The target is the RNA-binding protein Hfq from Pseudomonadota.

Target sequence: MSNDKKQNLQDVFLNTVRKNKTALTIFLVNGVKLQGVVTWFDNFCVLLKREGQIQLVYKHAISTIMPSQPVQLFDKDEGEDESAD

Starting minibinder sequence: SFKAKAEIVKAQLKALFGSAENLSEEQRKQLEELAKKYQAELEKAETIDDVLDILMAANEEAEKIIGNEEDIEKFSLKFPLMIIKVLQLYEN

All structures and binding effects described here are computational predictions, not measurements.

The first mutant carries L55I and E73Q, at binder positions that rest against target W40 and F44, respectively. With these mutations, predicted affinity falls sharply, and the starting design remains the reference for comparison. No reliable bound structure emerges, so contacts cannot explain why such conservative changes cost so much.

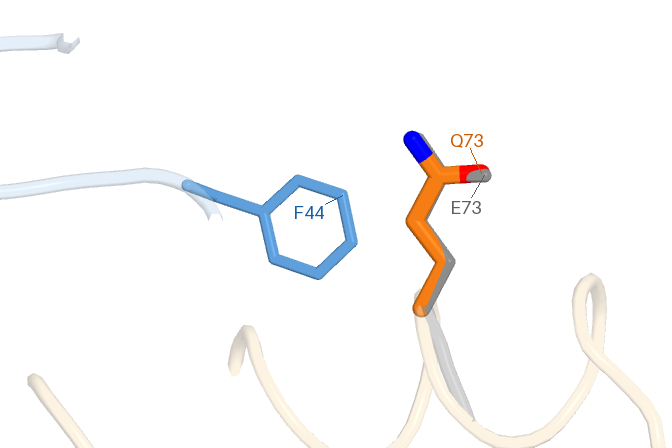
E73Q overlaid on the reference pose near target F44, with the old side chain gray, the new one orange and the target blue. Dashes in these pictures mark polar contacts in a single prediction; only those that persist from model to model count as bonds in the text.

L55Q, N59L and F79Y alter binder residues around target W40, while the accompanying E91L replaces the salt-bridge partner of target K49. The combination is notable for greatly impairing predicted binding. Its placement is uncertain; a more polar environment for W40 and the missing charge may both contribute.

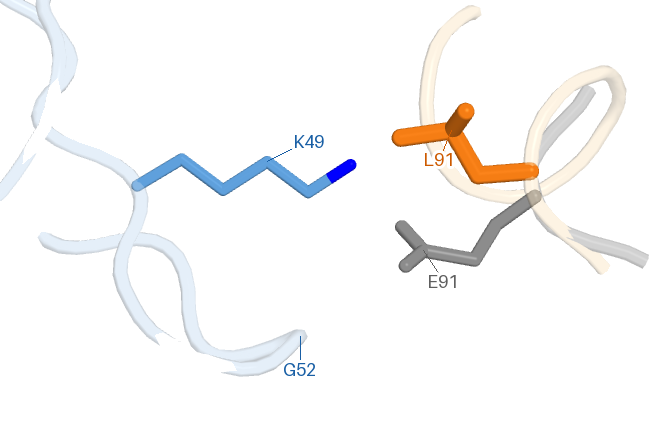
E91L overlaid on the reference pose, with target K49 and G52.

D49L replaces a binder aspartate that pairs with target K21. Set against the reference, this mutant is a weaker predicted binder. It cannot be docked with confidence, but leucine cannot form a salt bridge, which suggests that the charge pair matters.

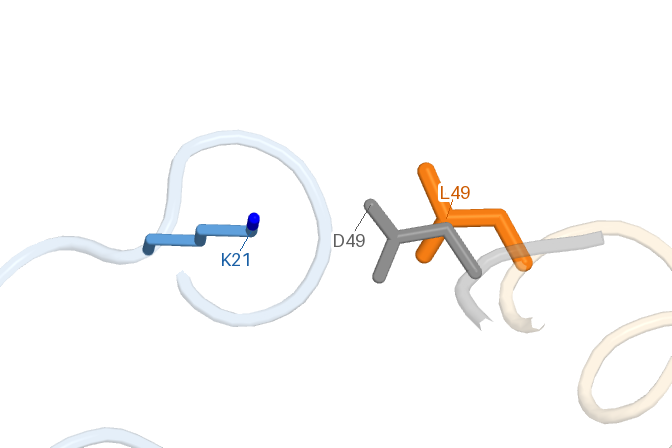
D49L beside target K21.

L52A shortens a binder residue that grazes target T39 and W40, and E73I changes one lying against target F44. Their predicted effect on binding is a reduction. The bound arrangement is unresolved, and neither mutation can be singled out.

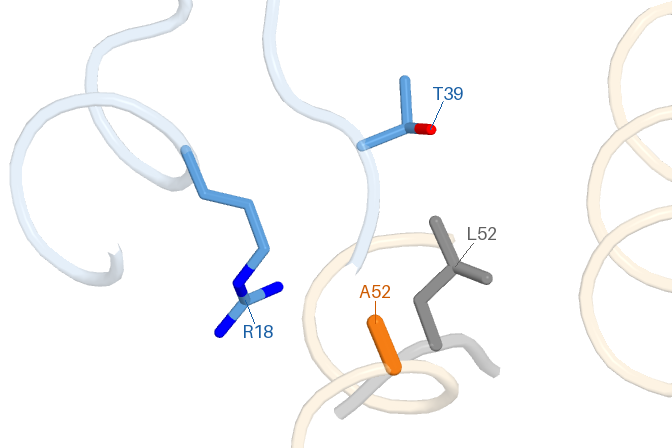
L52A with target R18 and T39.

E73Y places an aromatic ring where the binder's glutamate meets target F44. With this mutation, computed affinity stays about where it was. Tyrosine also lies against F44, so an aromatic partner appears to offer no particular advantage here.

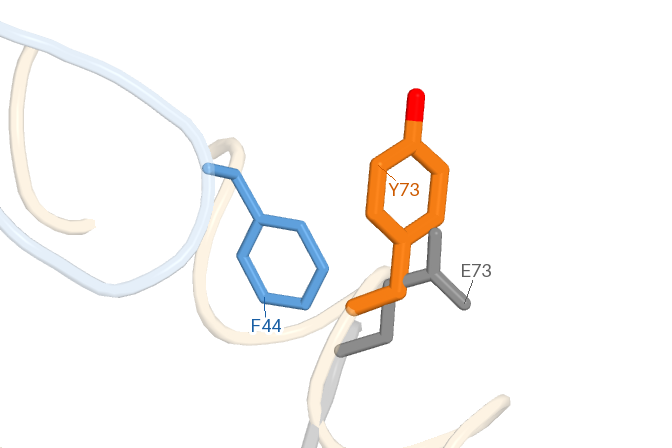
E73Y beside target F44.

N59Q lengthens a binder side chain touching target W40, and I83V shortens one touching target W40 and L47. The pair leaves predicted binding essentially unmoved. Both retain those contacts, and binder Q59 adds a hydrogen bond to target D42. That bond may be worth little, or the smaller valine may offset it.

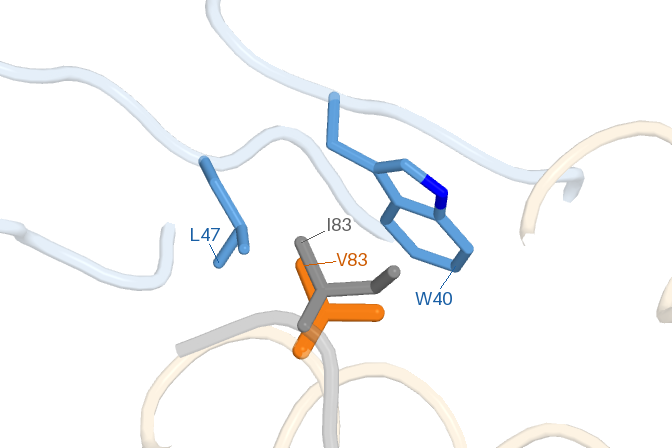
I83V with target W40 and L47.

E73D and L87E change binder residues that contact target F44 and I54, respectively. The mutant is predicted to be roughly equivalent to the reference, which is still the starting design. Both contacts persist, and binder E87 gains a hydrogen bond to target T39 and a salt bridge to target K49. Any benefit may be cancelled by the shorter residue at 73 or the cost of desolvating glutamate.

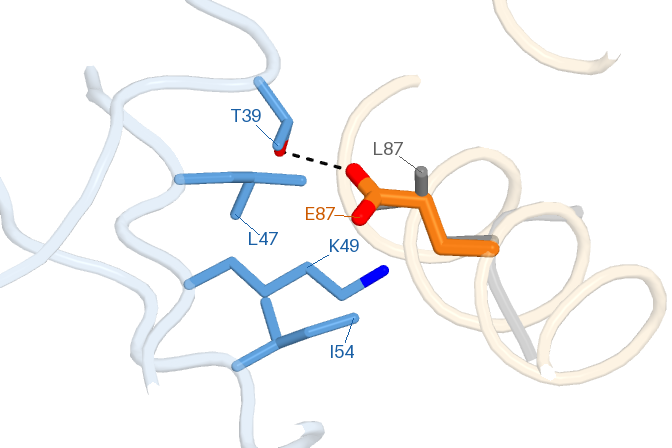
L87E with target T39, L47, K49 and I54.

L55R introduces a charge where the binder meets target W40, and E91M removes the charge paired with target K49. The computed effect on binding is a large reduction. No dependable complex is obtained; plausibly, both hydrophobic packing and electrostatic attraction suffer.

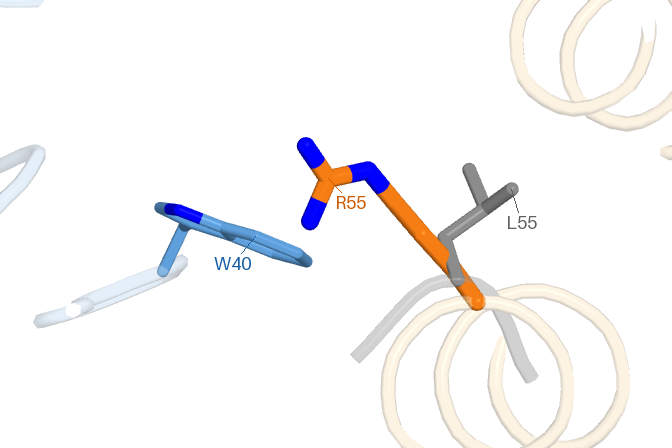
L55R overlaid on the reference pose, with target W40.

The next mutant combines E73R, K78D, L81F and Q88Y in binder helix 4, where of the replaced residues only E73 has a steady partner, target F44. With these mutations, predicted affinity rises, and the mutant becomes the reference. Binder R73 stays against F44, and D78 has no stable contact, while F81 and Y88 reach target L56 and I54, respectively. Broader hydrophobic coverage is a likely reason, although no mutation is isolated.

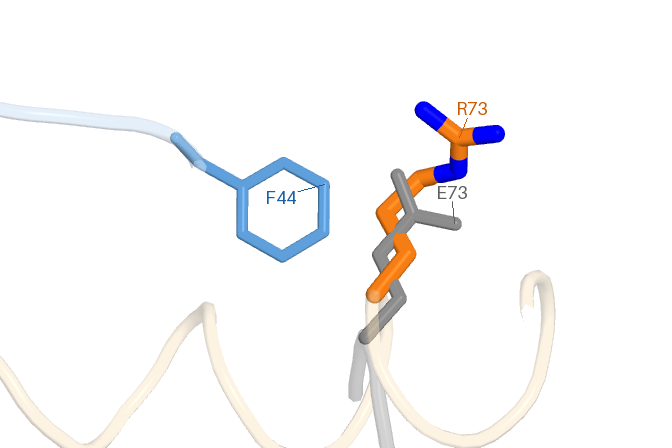
E73R beside target F44.

P80V replaces a proline within binder helix 4 that touches target C45 and L56. It merits attention because it improves predicted binding, and it is carried forward. Valine keeps both partners and adds target L47. Elsewhere, binder L55 gains contact with target W40 as N59 loses it, and binder F81 leaves target L56. Valine may fill this nonpolar patch better, while restoring a backbone NH that could steady the helix.

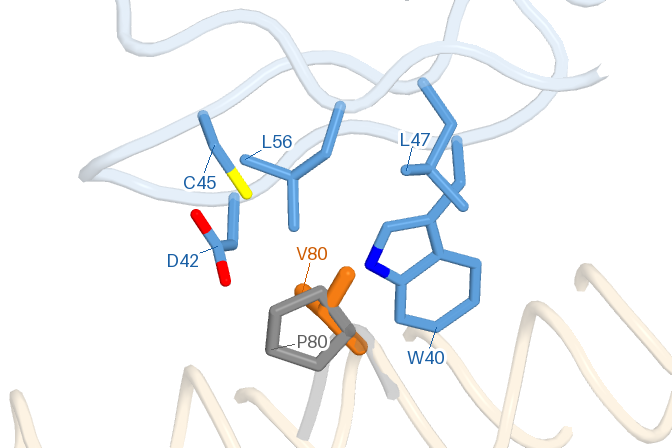
P80V with target W40, D42, C45, L47 and L56.

I72V trims a binder residue against target F44, and L87N replaces one against target T39 and I54. Relative to the reference, the mutant is expected to bind more weakly. Binder V72 still meets F44, but N87 retains only I54. Reduced nonpolar packing at either position could account for the loss.

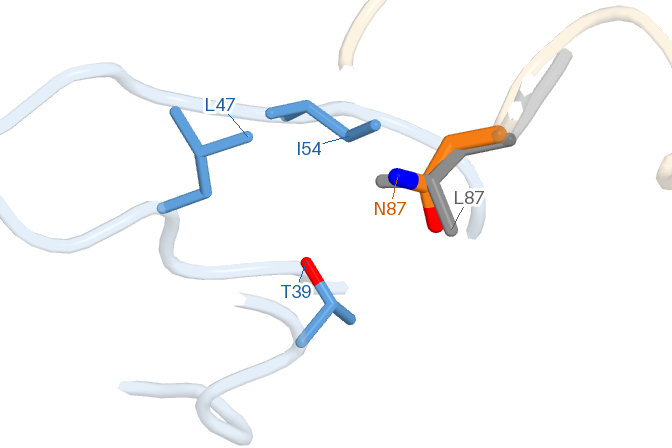
L87N with target T39, L47 and I54.

D53Y removes the binder's salt bridge to target R18, and I83Y enlarges a residue seated on target W40 and L47. The effect on modelled binding is a steep reduction. Without a trustworthy structure, lost charge pairing and crowding near W40 remain conjectures.

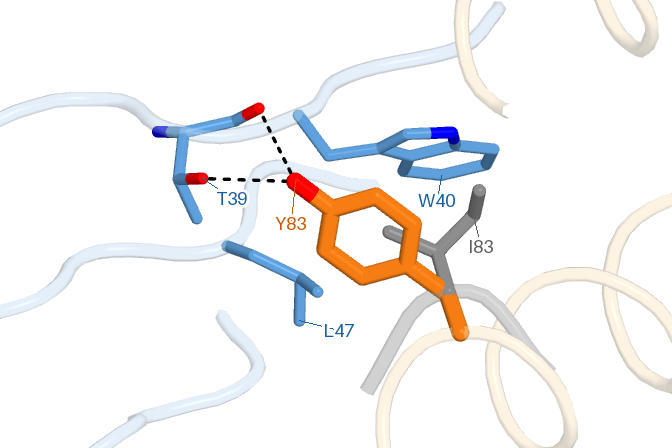
I83Y with target T39, W40 and L47.

S76W, V80H, I84W and E91Y put rings along binder helix 4. The outgoing S76 touches target F44, V80 touches target C45, L47 and L56, I84 also meets L47, and E91 pairs with target K49. With these mutations, predicted affinity drops sharply. No well-defined complex forms, possibly because this closely fitting face cannot accommodate so much bulk.

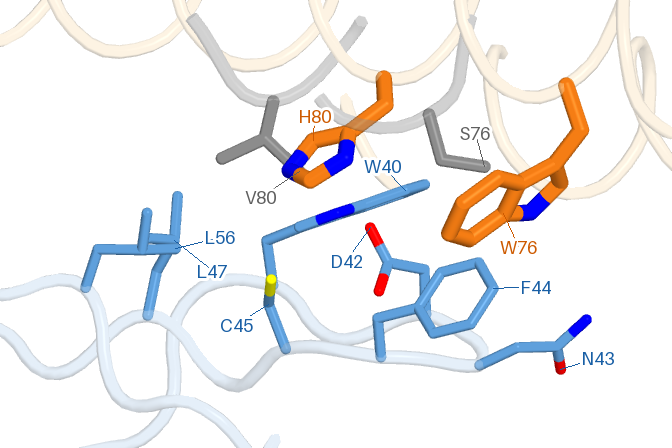
V80H and S76W with target W40, F44, C45, L47 and nearby residues.

M56W replaces a binder methionine lying across target R18, W40 and F41, and N59F replaces a residue that only brushes target W40 and D42. Together they severely impair predicted binding. Binder W56 lacks the R18 contact, while F59 presses against W40 and D42. Binder S76 trades target F44 for a hydrogen bond to D42, and binder Y88 gains one to the backbone of target I54. The added contacts apparently do not compensate, perhaps because rigid rings fit poorly here.

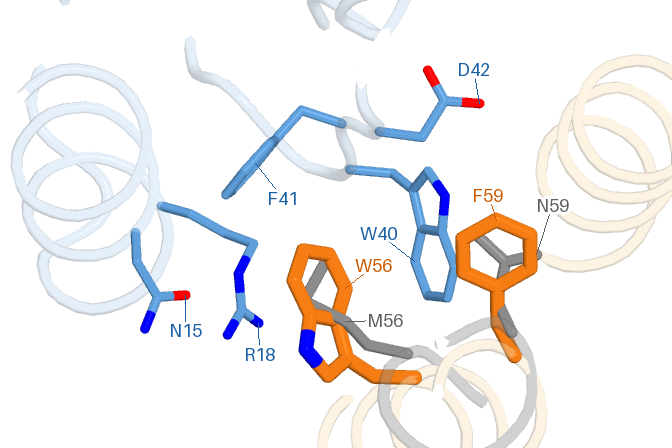
M56W and N59F with target N15, R18, W40, F41 and D42.

E63L removes a binder glutamate that hydrogen-bonds to target N43 but sits near the like-charged target D42, and E91D shortens the partner of target K49. The mutant is a stronger predicted binder than the reference and replaces it. Binder L63 makes no lasting contact, and D91 preserves the salt bridge. Relief of charge repulsion is a plausible cause, though E91D may contribute.

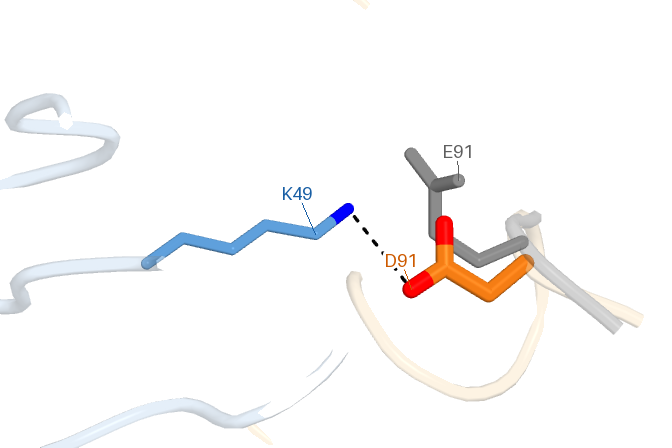
E91D beside target K49.

L23V changes a binder loop residue without a steady target partner, while L87E changes the leucine against target T39 and I54. Their predicted effect on binding is an improvement, and both are retained. Binder V23 remains unengaged. Binder E87 keeps its packing, hydrogen-bonds to T39 and pairs with target K49, while binder I84 now reaches I54. These polar bonds may help, but they also formed alongside E73D without a net gain, so the background or companion mutation probably matters.

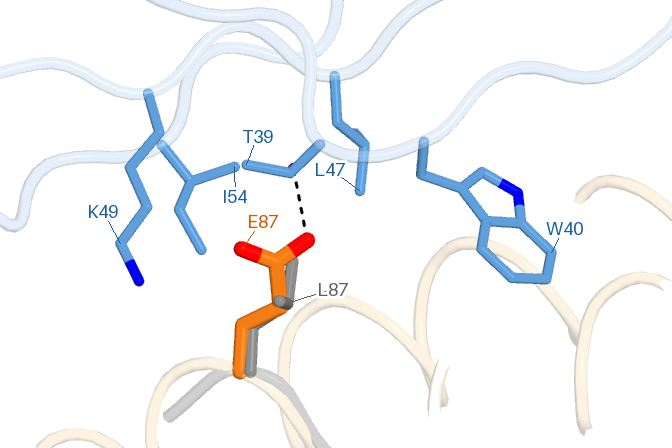
L87E with target T39, W40, L47, K49 and I54.

L55K and R73M replace binder residues resting on target W40 and F44, respectively. With this pair, computed affinity falls far below that of the reference. The binder cannot be placed reliably. Position 55 is the likelier cause, since every mutant altering it fares very poorly, whereas position 73 accepts several side chains.

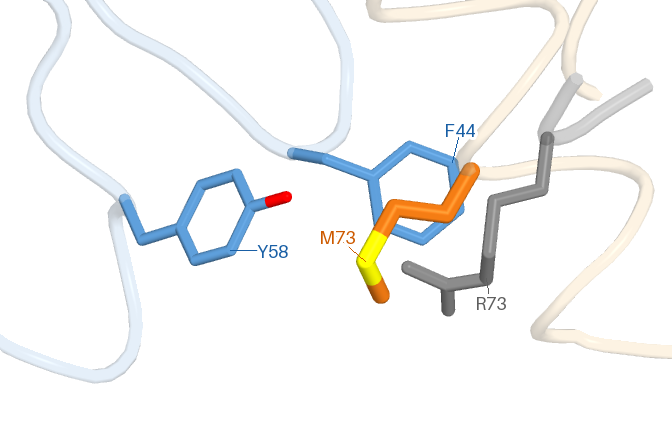
R73M with target F44 and Y58.

D53H replaces the binder aspartate that now bridges to target R18 and K19. The mutation is informative because it impairs predicted binding on its own, and it is not retained. Histidine finds no stable partner; binder M56 also loses target F41, while binder F81 regains target L56. This basic patch on the target helix appears to need a negative charge opposite it.

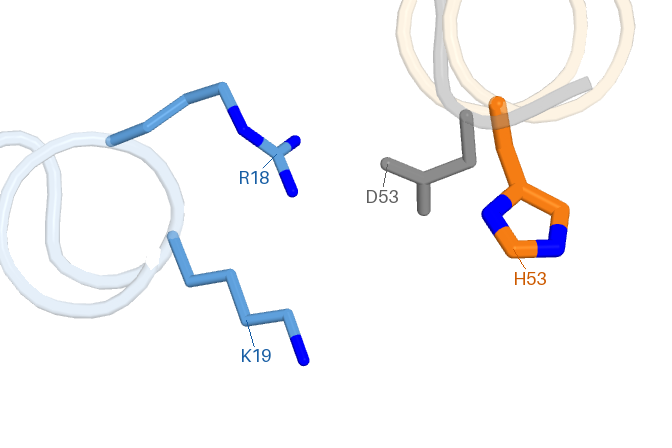
D53H with target R18 and K19.

The best design carries L23V, E63L, E73R, K78D, P80V, L81F, L87E, Q88Y and E91D. It is predicted to bind far better than the starting design, with a confidently modelled interface.

Final sequence: SFKAKAEIVKAQLKALFGSAENVSEEQRKQLEELAKKYQAELEKAETIDDVLDILMAANEEALKIIGNEEDIRKFSLDFVFMIIKVEYLYDN

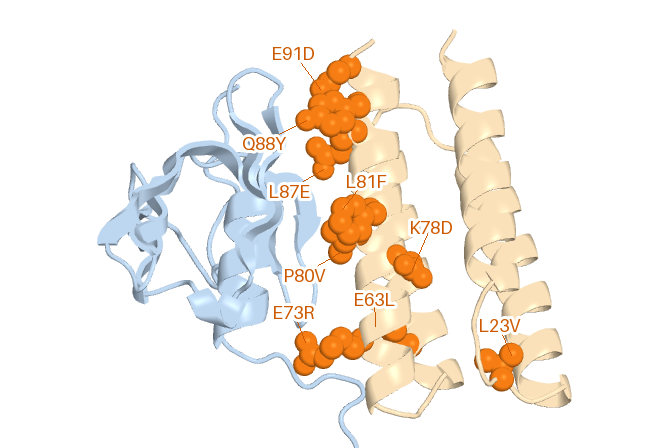
The final complex, with the target pale blue, the binder pale orange and side chains that differ from the start as orange spheres.

Against Hfq, the predictions favor a hydrophobic center flanked by acidic residues. Binder L55, M56, F79 and I83 surround target W40, while V80, I83 and I84 together cover target C45, L47, I54 and L56. Valine in place of proline at 80 is the only gain shown by a single mutation. Binder Y88 extends the surface to target I54, and I72, R73 and S76 meet target F44, with some latitude at 73. At the edges, the predictions favor carboxylates at binder 49, facing target K21, at 53, facing target R18 and K19, and at 87 and 91, facing target K49. An uncharged residue may be preferable at binder 63, near target D42.

The predictions disfavor removing the acids at binder 49 and 53. On the less direct evidence of combined mutations, they also disfavor replacing binder L55, shortening 72 and 87 together, and introducing bulky rings at 56, 59, 76, 80, 83 or 84.